# Reshaping a minibinder against a Sneathiella thioesterase

The target was a thioesterase from Sneathiella.

Target sequence: MNNIPDGFTKSPRRSPLTDPWEPIYVKMAEAGGILAIEVREAHCNGRGFAHGGMIAALSDNTMGMSLVLKARKKFENDKLSAVTLSMTTDYVDSAQICDWLEFRANVLKVGRSIGFTEMKVVAIRDGEERLIARANASFKLV

Starting binder: SDDDVRVRVVRADDDNPLLVEVINKDGSVLFSALVDADDYDLDKYKLTEDEKELVRKAIKEKKAR

A model of the two together, with the target as the first chain:
């Protein structure tokens, strides 16, 4: 329970929206960033399952960060940022308290003005992995 | 490939954090992490002392920009 999987460290990125959901962890992979949380009451809806809105928010955050990093590298421009144009999230299963929940971003394409990403949200419990949600998004590079 | 590596630093947001990458001569990424530019501990990563010094220098230079 208190063992964080190899490669994860506490995320140094903070925001007012995500502060109630701390601690949030991050690992950088080739395809994109991976955020993770241990599901706690603060993440849940009234039925004790991870809230769909929280899942969507962390998915958007992770995909956006991953896209911006790749774009800044590709175009050698530290001032690029991204604004979400559209995002679709499909909820496949439920995550519950004590699940380790990973938000695994995959940057599909970095164009000059629009980027495309996808997301798999997986829960890990007792060494078993379950798909919780998937998402895709497009971003305007600004 | 020889023993020389390069360090690349990319801002992940406006001020903080930084993406730090150690890159092989052939362009492959040997190490990648998101770090707090003002409060980081490189000893928790599997980096050589030479690599840590290169990373510290690269972070300092990036912050000075």
């Amino acid at each position: 329970m208190n063992n964080i999987p190899d490669g994860f460290t506490k995320s140094p990125r903070r925001s007012p929206l995500t502060d109630p959901w701390e601690p949030i962890y991050v690992k950088m992979a080739e395809a994109g960033g991976i955020l993770a949380i241990e599901v706690r009451e603060a993440h849940c809806n009234g039925r004790g399952f991870a809230h769909g809105g929280m899942i969507a928010a962390l998915s958007d955050n992770t995909m956006g960060m991953s896209l911006v990093l790749k774009a800044r590298k590709k175009f050698e421009n530290d001032k690029l940022s991204a604004v979400t144009l559209s995002m679709t999230t499909d909820y496949v299963d439920s995550a519950q308290i004590c699940d380790w929940l990973e938000f695994r971003a995959n940057v599909l394409k970095v164009g000059r003005s629009i980027g495309f990403t996808e997301m798999k949200v997986v829960a890990i419990r007792d060494g078993e992995e379950r798909l919780i949600a998937r998402a895709n998004a497009s971003f305007k590079l600004v | 490939s020889d023993d020389d590596v390069r360090v690349r630093v990319v801002r992940a947001d406006d001020d903080n954090p930084l993406l730090v990458e150690v890159i092989n001569k052939d362009g492959s990424v040997l190490f990648s992490a998101l770090v707090d530019a003002d409060d980081y501990d490189l000893d928790k990563y599997k980096l050589t002392e030479d690599e840590k010094e290169l990373v510290r220098k690269a972070i300092k230079e990036k912050k000075a920009r």

Every structure and binding change described here is a computational prediction, not an experimental observation.

## The third strand and the helix

The first mutant carried A33N, on the binder's third strand, where alanine just grazed the target's M28. Predicted affinity held steady. The asparagine brushed target T9 as well as M28, apparently too lightly to matter, and the starting sequence remained the working design.

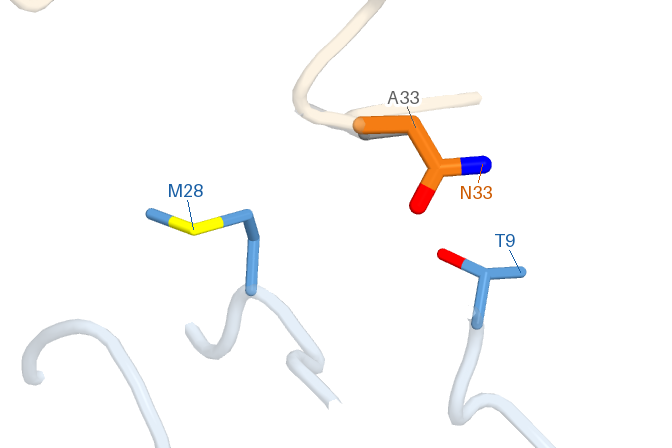
A33N near target T9 and M28, with the old side chain in gray, the new one in orange and target residues in blue. Only one of the repeated predictions is pictured each time, with dashes for its possible hydrogen bonds; some don't hold up in repeat predictions, and the text doesn't count them.

Next came S32M and D36V on the same strand. S32 had lightly touched target M28, and D36 target P12. The model expected binding to fall sharply, and it could not place the mutant reliably. Such faint contacts hardly explain the loss, and either swap could have caused it.

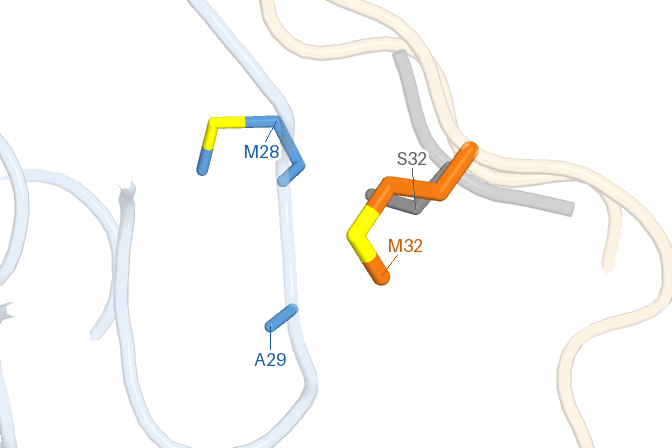
S32M laid onto the earlier design's pose, near target M28 and A29.

A33S revisited the alanine beside target M28, while K62V replaced a helix lysine that formed a salt bridge with target D78. Judged against the working design, the pair weakened predicted binding. The serine skimmed target T9 and M28, and the valine made no lasting contact. Since position 33 had tolerated asparagine, the lost charge pair was the likelier cause, though neither swap was tested alone.

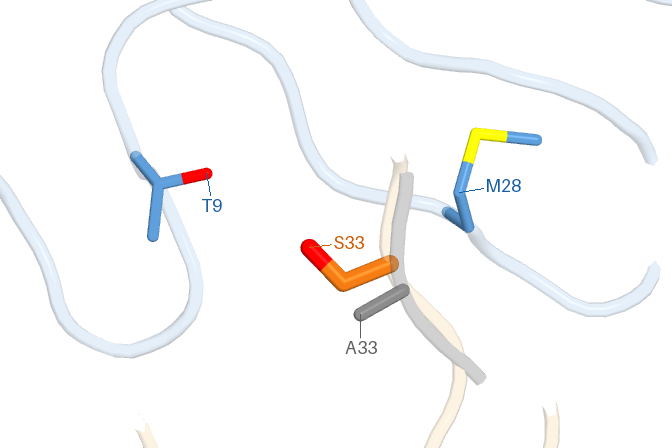
A33S beside target T9 and M28.

## The first strand and the loops

V10E and Y45L changed a first-strand valine resting against target R72 and K73 and a loop tyrosine lying on target T9. With both in place, predicted affinity dropped steeply, and no dependable pose emerged. Glutamate might seem a natural partner for basic residues, but valine may have been covering the greasy stems of their side chains, a job that suits a charged group poorly. Losing the tyrosine ring could also have been responsible.

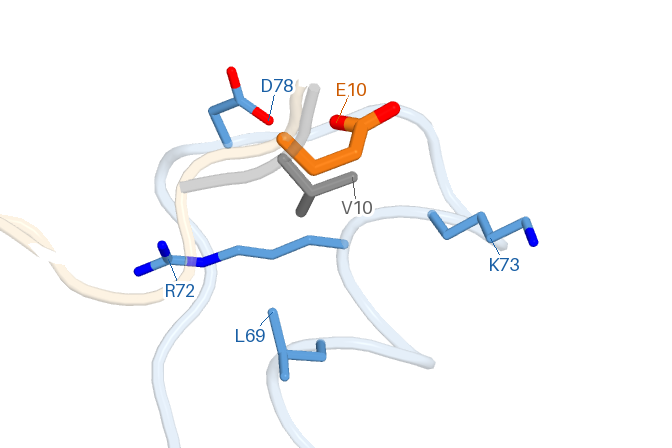
V10E with target L69, R72, K73 and D78.

N24R, in a loop, and L30K, on the third strand, replaced residues with no regular contact with the target. The model expected binding to hold. Neither new side chain engaged the target either, so the added positive charges probably just faced solvent. The swaps were not kept.

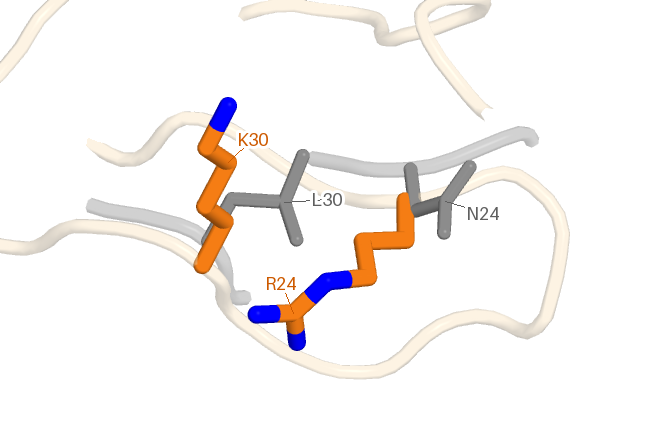
N24R and L30K, with no target residue close enough to be drawn.

D13E and D36E each lengthened a binder aspartate by one carbon. D13, in a loop, had a backbone hydrogen bond with target R72, while D36 grazed target P12. Compared with the working design, this mutant was predicted to bind less well, and its placement was uncertain. Charge was unchanged, which suggested that side-chain length or shape mattered at one or both sites.

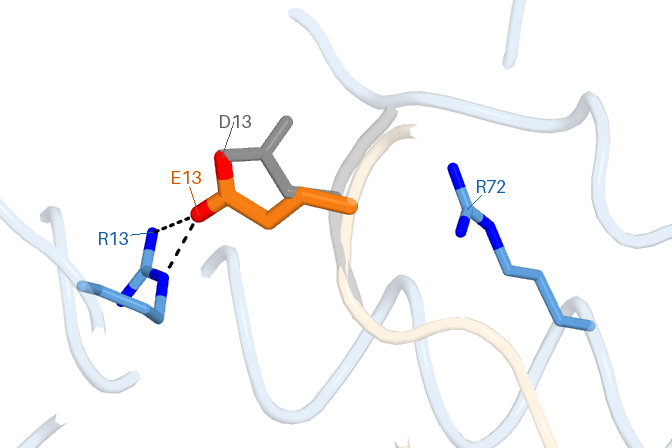
D13E near target R13 and R72.

D36Y then changed that third-strand aspartate at the edge of target P12 on its own. Predicted affinity fell heavily, leaving no trustworthy pose. Here the loss belonged to position 36, although its slight contact did not explain it. Aspartate often steadies the backbone where a strand runs into a turn, and such a role would also fit the results for the mutants carrying valine and glutamate there.

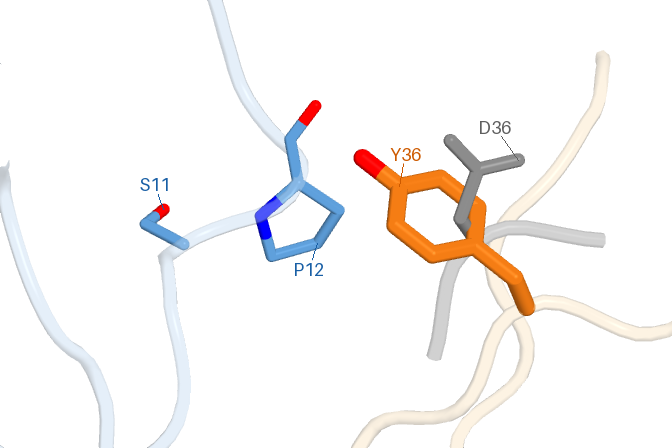
D36Y beside target S11 and P12.

Another mutant combined A12D, at a loop alanine nestled against target L69, with D36R, again next to target P12. The model expected much weaker binding and found no convincing arrangement for the complex. Pressing a carboxylate against leucine is usually costly, but removing D36 was already suspect, so the damage could not be pinned on A12D. The starting sequence was still the working design.

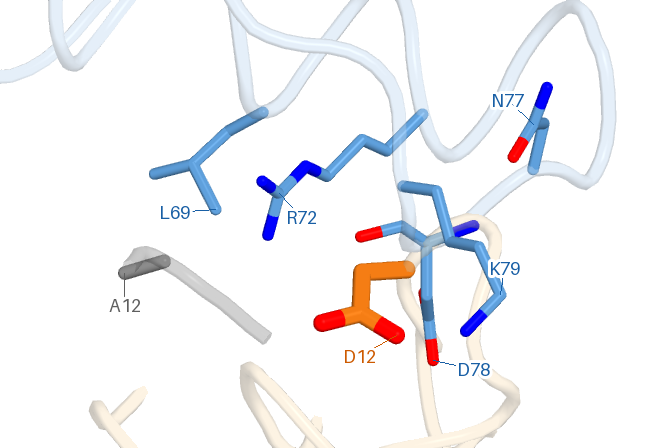
A12D laid onto the earlier design's pose, near target L69, R72 and D78.

## Around the target's K73, T9 and M28

D15K and V29I altered two binder loop residues, neither in sustained contact with the target. Relative to the working design, they improved predicted binding, and both were carried forward.

K15 still had no steady partner, while I29 just reached target K73. The binder's E21, already salt-bridged to K73, now also lay snugly against it. Meanwhile, binder R11 lost its salt bridge with target D78, and binder D13 lost its backbone hydrogen bond with target R72. A closer fit around K73 may have outweighed those losses, but the charge reversal at position 15 could have contributed too.

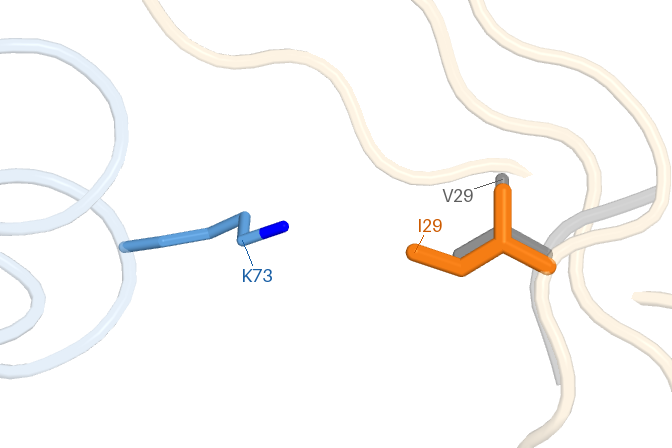
V29I next to target K73.

K44L replaced a loop lysine that only brushed target T9. With this single swap, predicted affinity plunged, and the binder could no longer be positioned with confidence. The original contact was too slight to explain that. Perhaps the loop needed a charged, water-friendly residue to keep its shape. The swap was dropped.

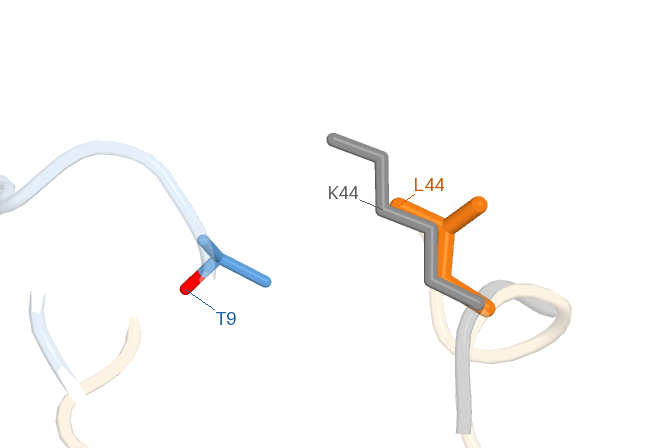
K44L laid onto the earlier design's pose, beside target T9.

L19D and E21Q both sat on the second strand. L19 had leaned on target M28 and L69, and E21 had lain against target K73 and paired with its charge. The model expected a large fall in binding and gave no reliable pose. One swap put a charge against a hydrophobic patch and the other neutralized half of a salt bridge, so either was a plausible cause.

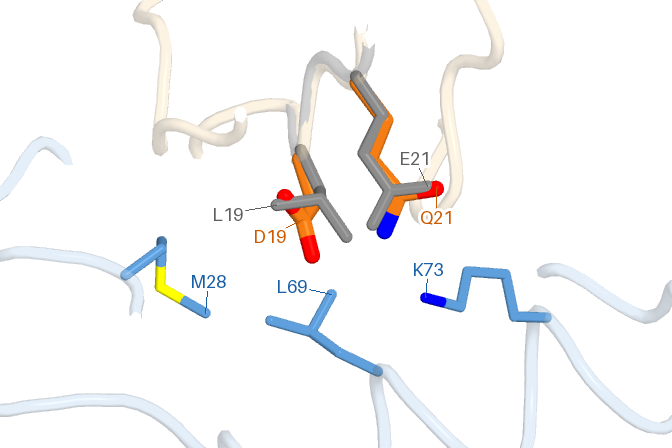
L19D and E21Q laid onto the earlier design's pose, with target M28, L69 and K73.

D13E returned, this time with L34V. By now the binder's D13 only skimmed target R13 and R72, whereas L34, on the third strand, was seated among target P12, R13, V26 and M28. Set against the working design, the pair greatly reduced predicted binding, and the docking was uncertain. Valine is shorter than leucine and may have left that hollow underfilled. However, D13E had appeared in an earlier weakened mutant and could have shared the blame.

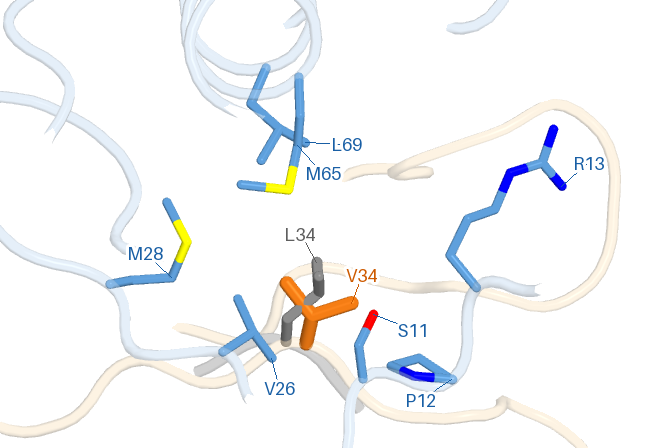
L34V among target P12, R13, V26, M28, M65 and L69.

## Along the target's P12 loop and across to D78

P17A replaced a second-strand proline that sat against target P12 and R13. Predicted affinity rose, and the swap joined the working design.

The alanine kept the contact with P12, while binder D13 now settled against target R13. Farther away, binder R11 gained a backbone hydrogen bond with target D78. Proline restricts the backbone and has no amide hydrogen to donate, so a small, less constrained residue may have let the strand and its neighboring loop sit better on the target.

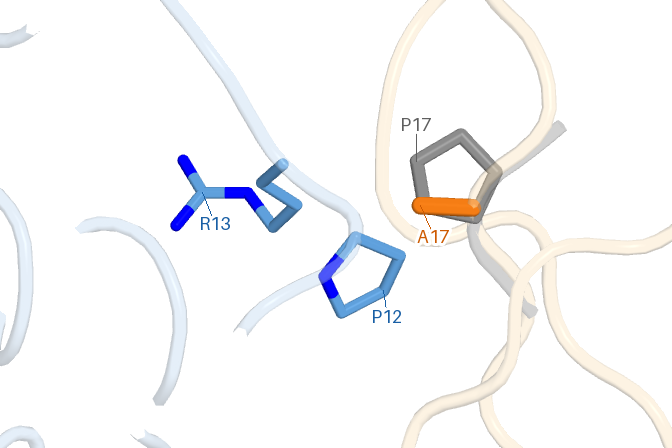
P17A beside target P12 and R13.

S32E and D36V changed the third-strand residues that grazed target M28 and P12, respectively. For this pair, the model expected binding to drop sharply, and it offered no credible pose. Every mutant lacking D36 had lost ground, so the effect of the glutamate at position 32 could not be read separately.

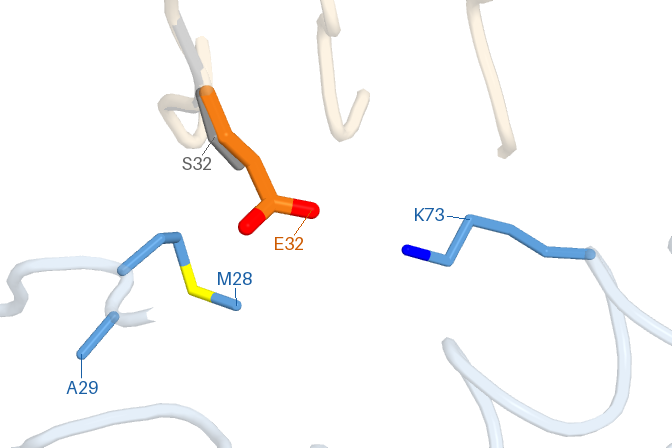
S32E laid onto the earlier design's pose, near target M28, A29 and K73.

E21W replaced the glutamate salt-bridged to target K73, and V35R a third-strand valine in faint contact with target P12. The mutant was predicted to bind far more weakly than the working design, with no well-defined placement. Tryptophan can stack against lysine but offers no opposite charge. Arginine, for its part, may have been a poor fit for a strand position that had held a compact hydrophobic residue.

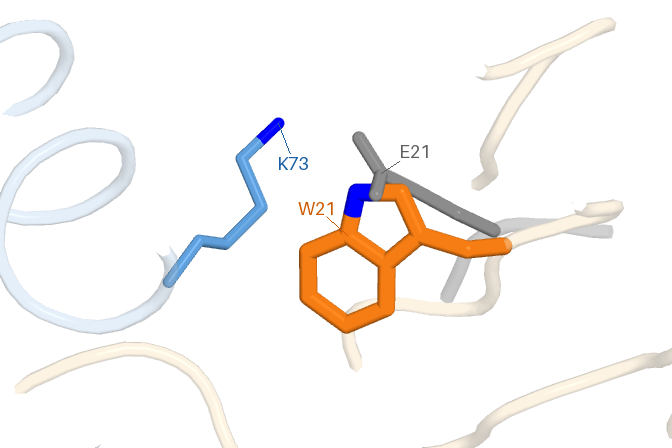
E21W beside target K73.

A33Q put a longer polar side chain where alanine lightly met target M28. Predicted affinity stayed about level. The glutamine brushed target G7, T9 and M28, binder A17 came up against target R13, and binder K44 formed a hydrogen bond with target T9. These additions brought no clear benefit, perhaps because polar contacts at an exposed rim merely replace contacts with water. The working design kept its alanine.

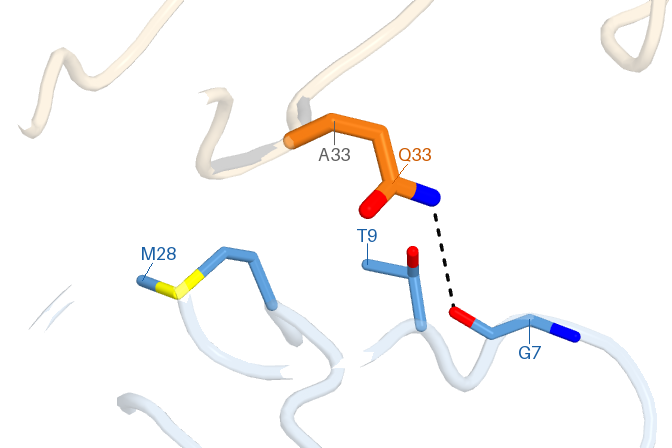
A33Q near target G7, T9 and M28.

A17M enlarged the second-strand alanine resting on target P12, and E21D shortened the glutamate paired with target K73. The model expected a steep decline in binding and could not settle on a pose. Methionine may have crowded a spot where alanine had fitted, or aspartate may have fallen short of the lysine despite keeping the charge. The paired swaps left both explanations open.

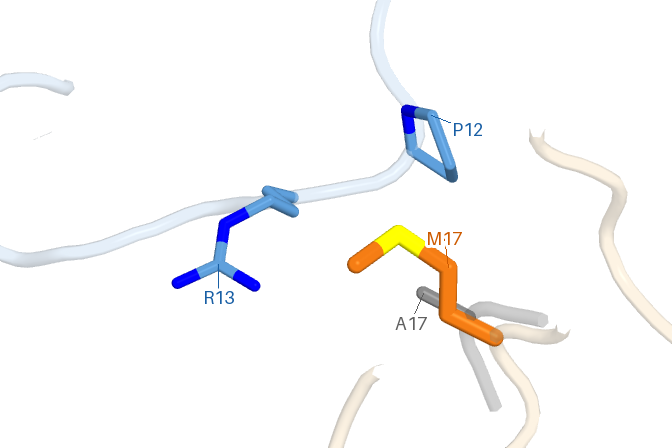
A17M beside target P12 and R13.

R11P and V35I came together. R11, on the first strand, had lain against target D78 and made backbone hydrogen bonds with it and with target R72. V35 had just touched target P12. Judged against the working design, the pair strengthened predicted binding, and both swaps were kept.

The proline retained the backbone bond to R72 and still rested on D78, though the hydrogen bond to D78 was gone. I35 remained in light contact with P12, and binder L19 now also pressed against target K73. Proline may have held the backbone in a useful shape, or isoleucine may have firmed up the third strand. Neither could be credited alone.

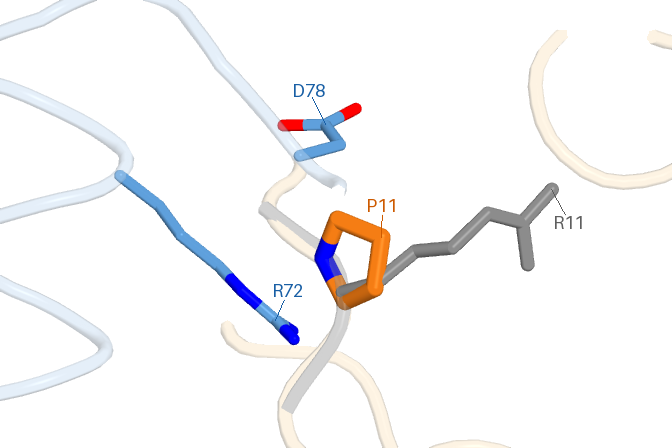
R11P with target R72 and D78.

A33Q was then tried with D39N, changing the alanine that grazed target M28 and a loop aspartate with no persistent target contact. Predicted affinity was essentially unchanged. The glutamine skimmed target G7, T9, V26 and M28, N39 found no steady partner, and binder K44 lost its close fit against target T9. Once again, a wider spread of light contacts seemed to add little, and neither swap was adopted.

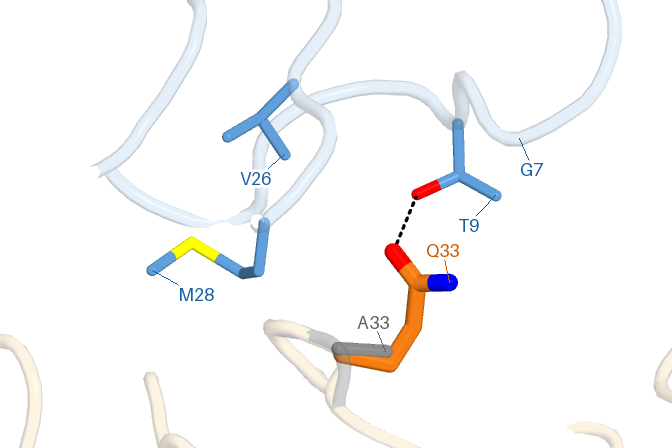
A33Q near target G7, T9, V26 and M28.

## The interface as a whole

The best design carried R11P, D15K, P17A, V29I and V35I. It was predicted to bind far better than the starting binder, and its interface was modelled with confidence.

Final binder: SDDDVRVRVVPADDKNALLVEVINKDGSILFSALIDADDYDLDKYKLTEDEKELVRKAIKEKKAR

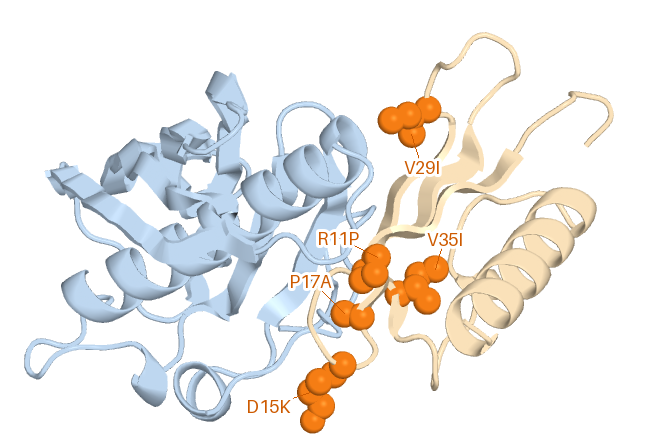
The whole final complex, with the target in pale blue, the binder in pale orange and side chains that differ from the start as orange spheres.

The predictions favored a hydrophobic center, with binder L19 against target M28, L69 and K73, and binder L34 against target P12, V26, M28 and M65. Beside it, binder V10 covered target R72 and K73. Binder R8 also lay against K73 despite their like charges, but was never varied. Salt bridges joined binder E21 to target K73 and binder K62 to target D78. The case for leucines, valine, a full-length glutamate and lysine at these positions rests on modelled contacts and paired swaps, so each individual contribution is an inference.

Around the rim, backbone shape seemed to matter. Binder P11 and A12 made backbone hydrogen bonds with target R72 and R13, respectively, and binder D13 rested on R13. Alanine was favored over proline at position 17, against target P12, while binder K44 and Y45 lay on target T9.

For this target, the predictions favor keeping D36 and K44, where single swaps were very costly despite slight contacts. They also lean against charges at binder positions 10, 12 and 19, a shorter side chain at 34, and giving up either final salt bridge. Extra polar reach at position 33 was tolerated, but brought no clear gain in predicted binding.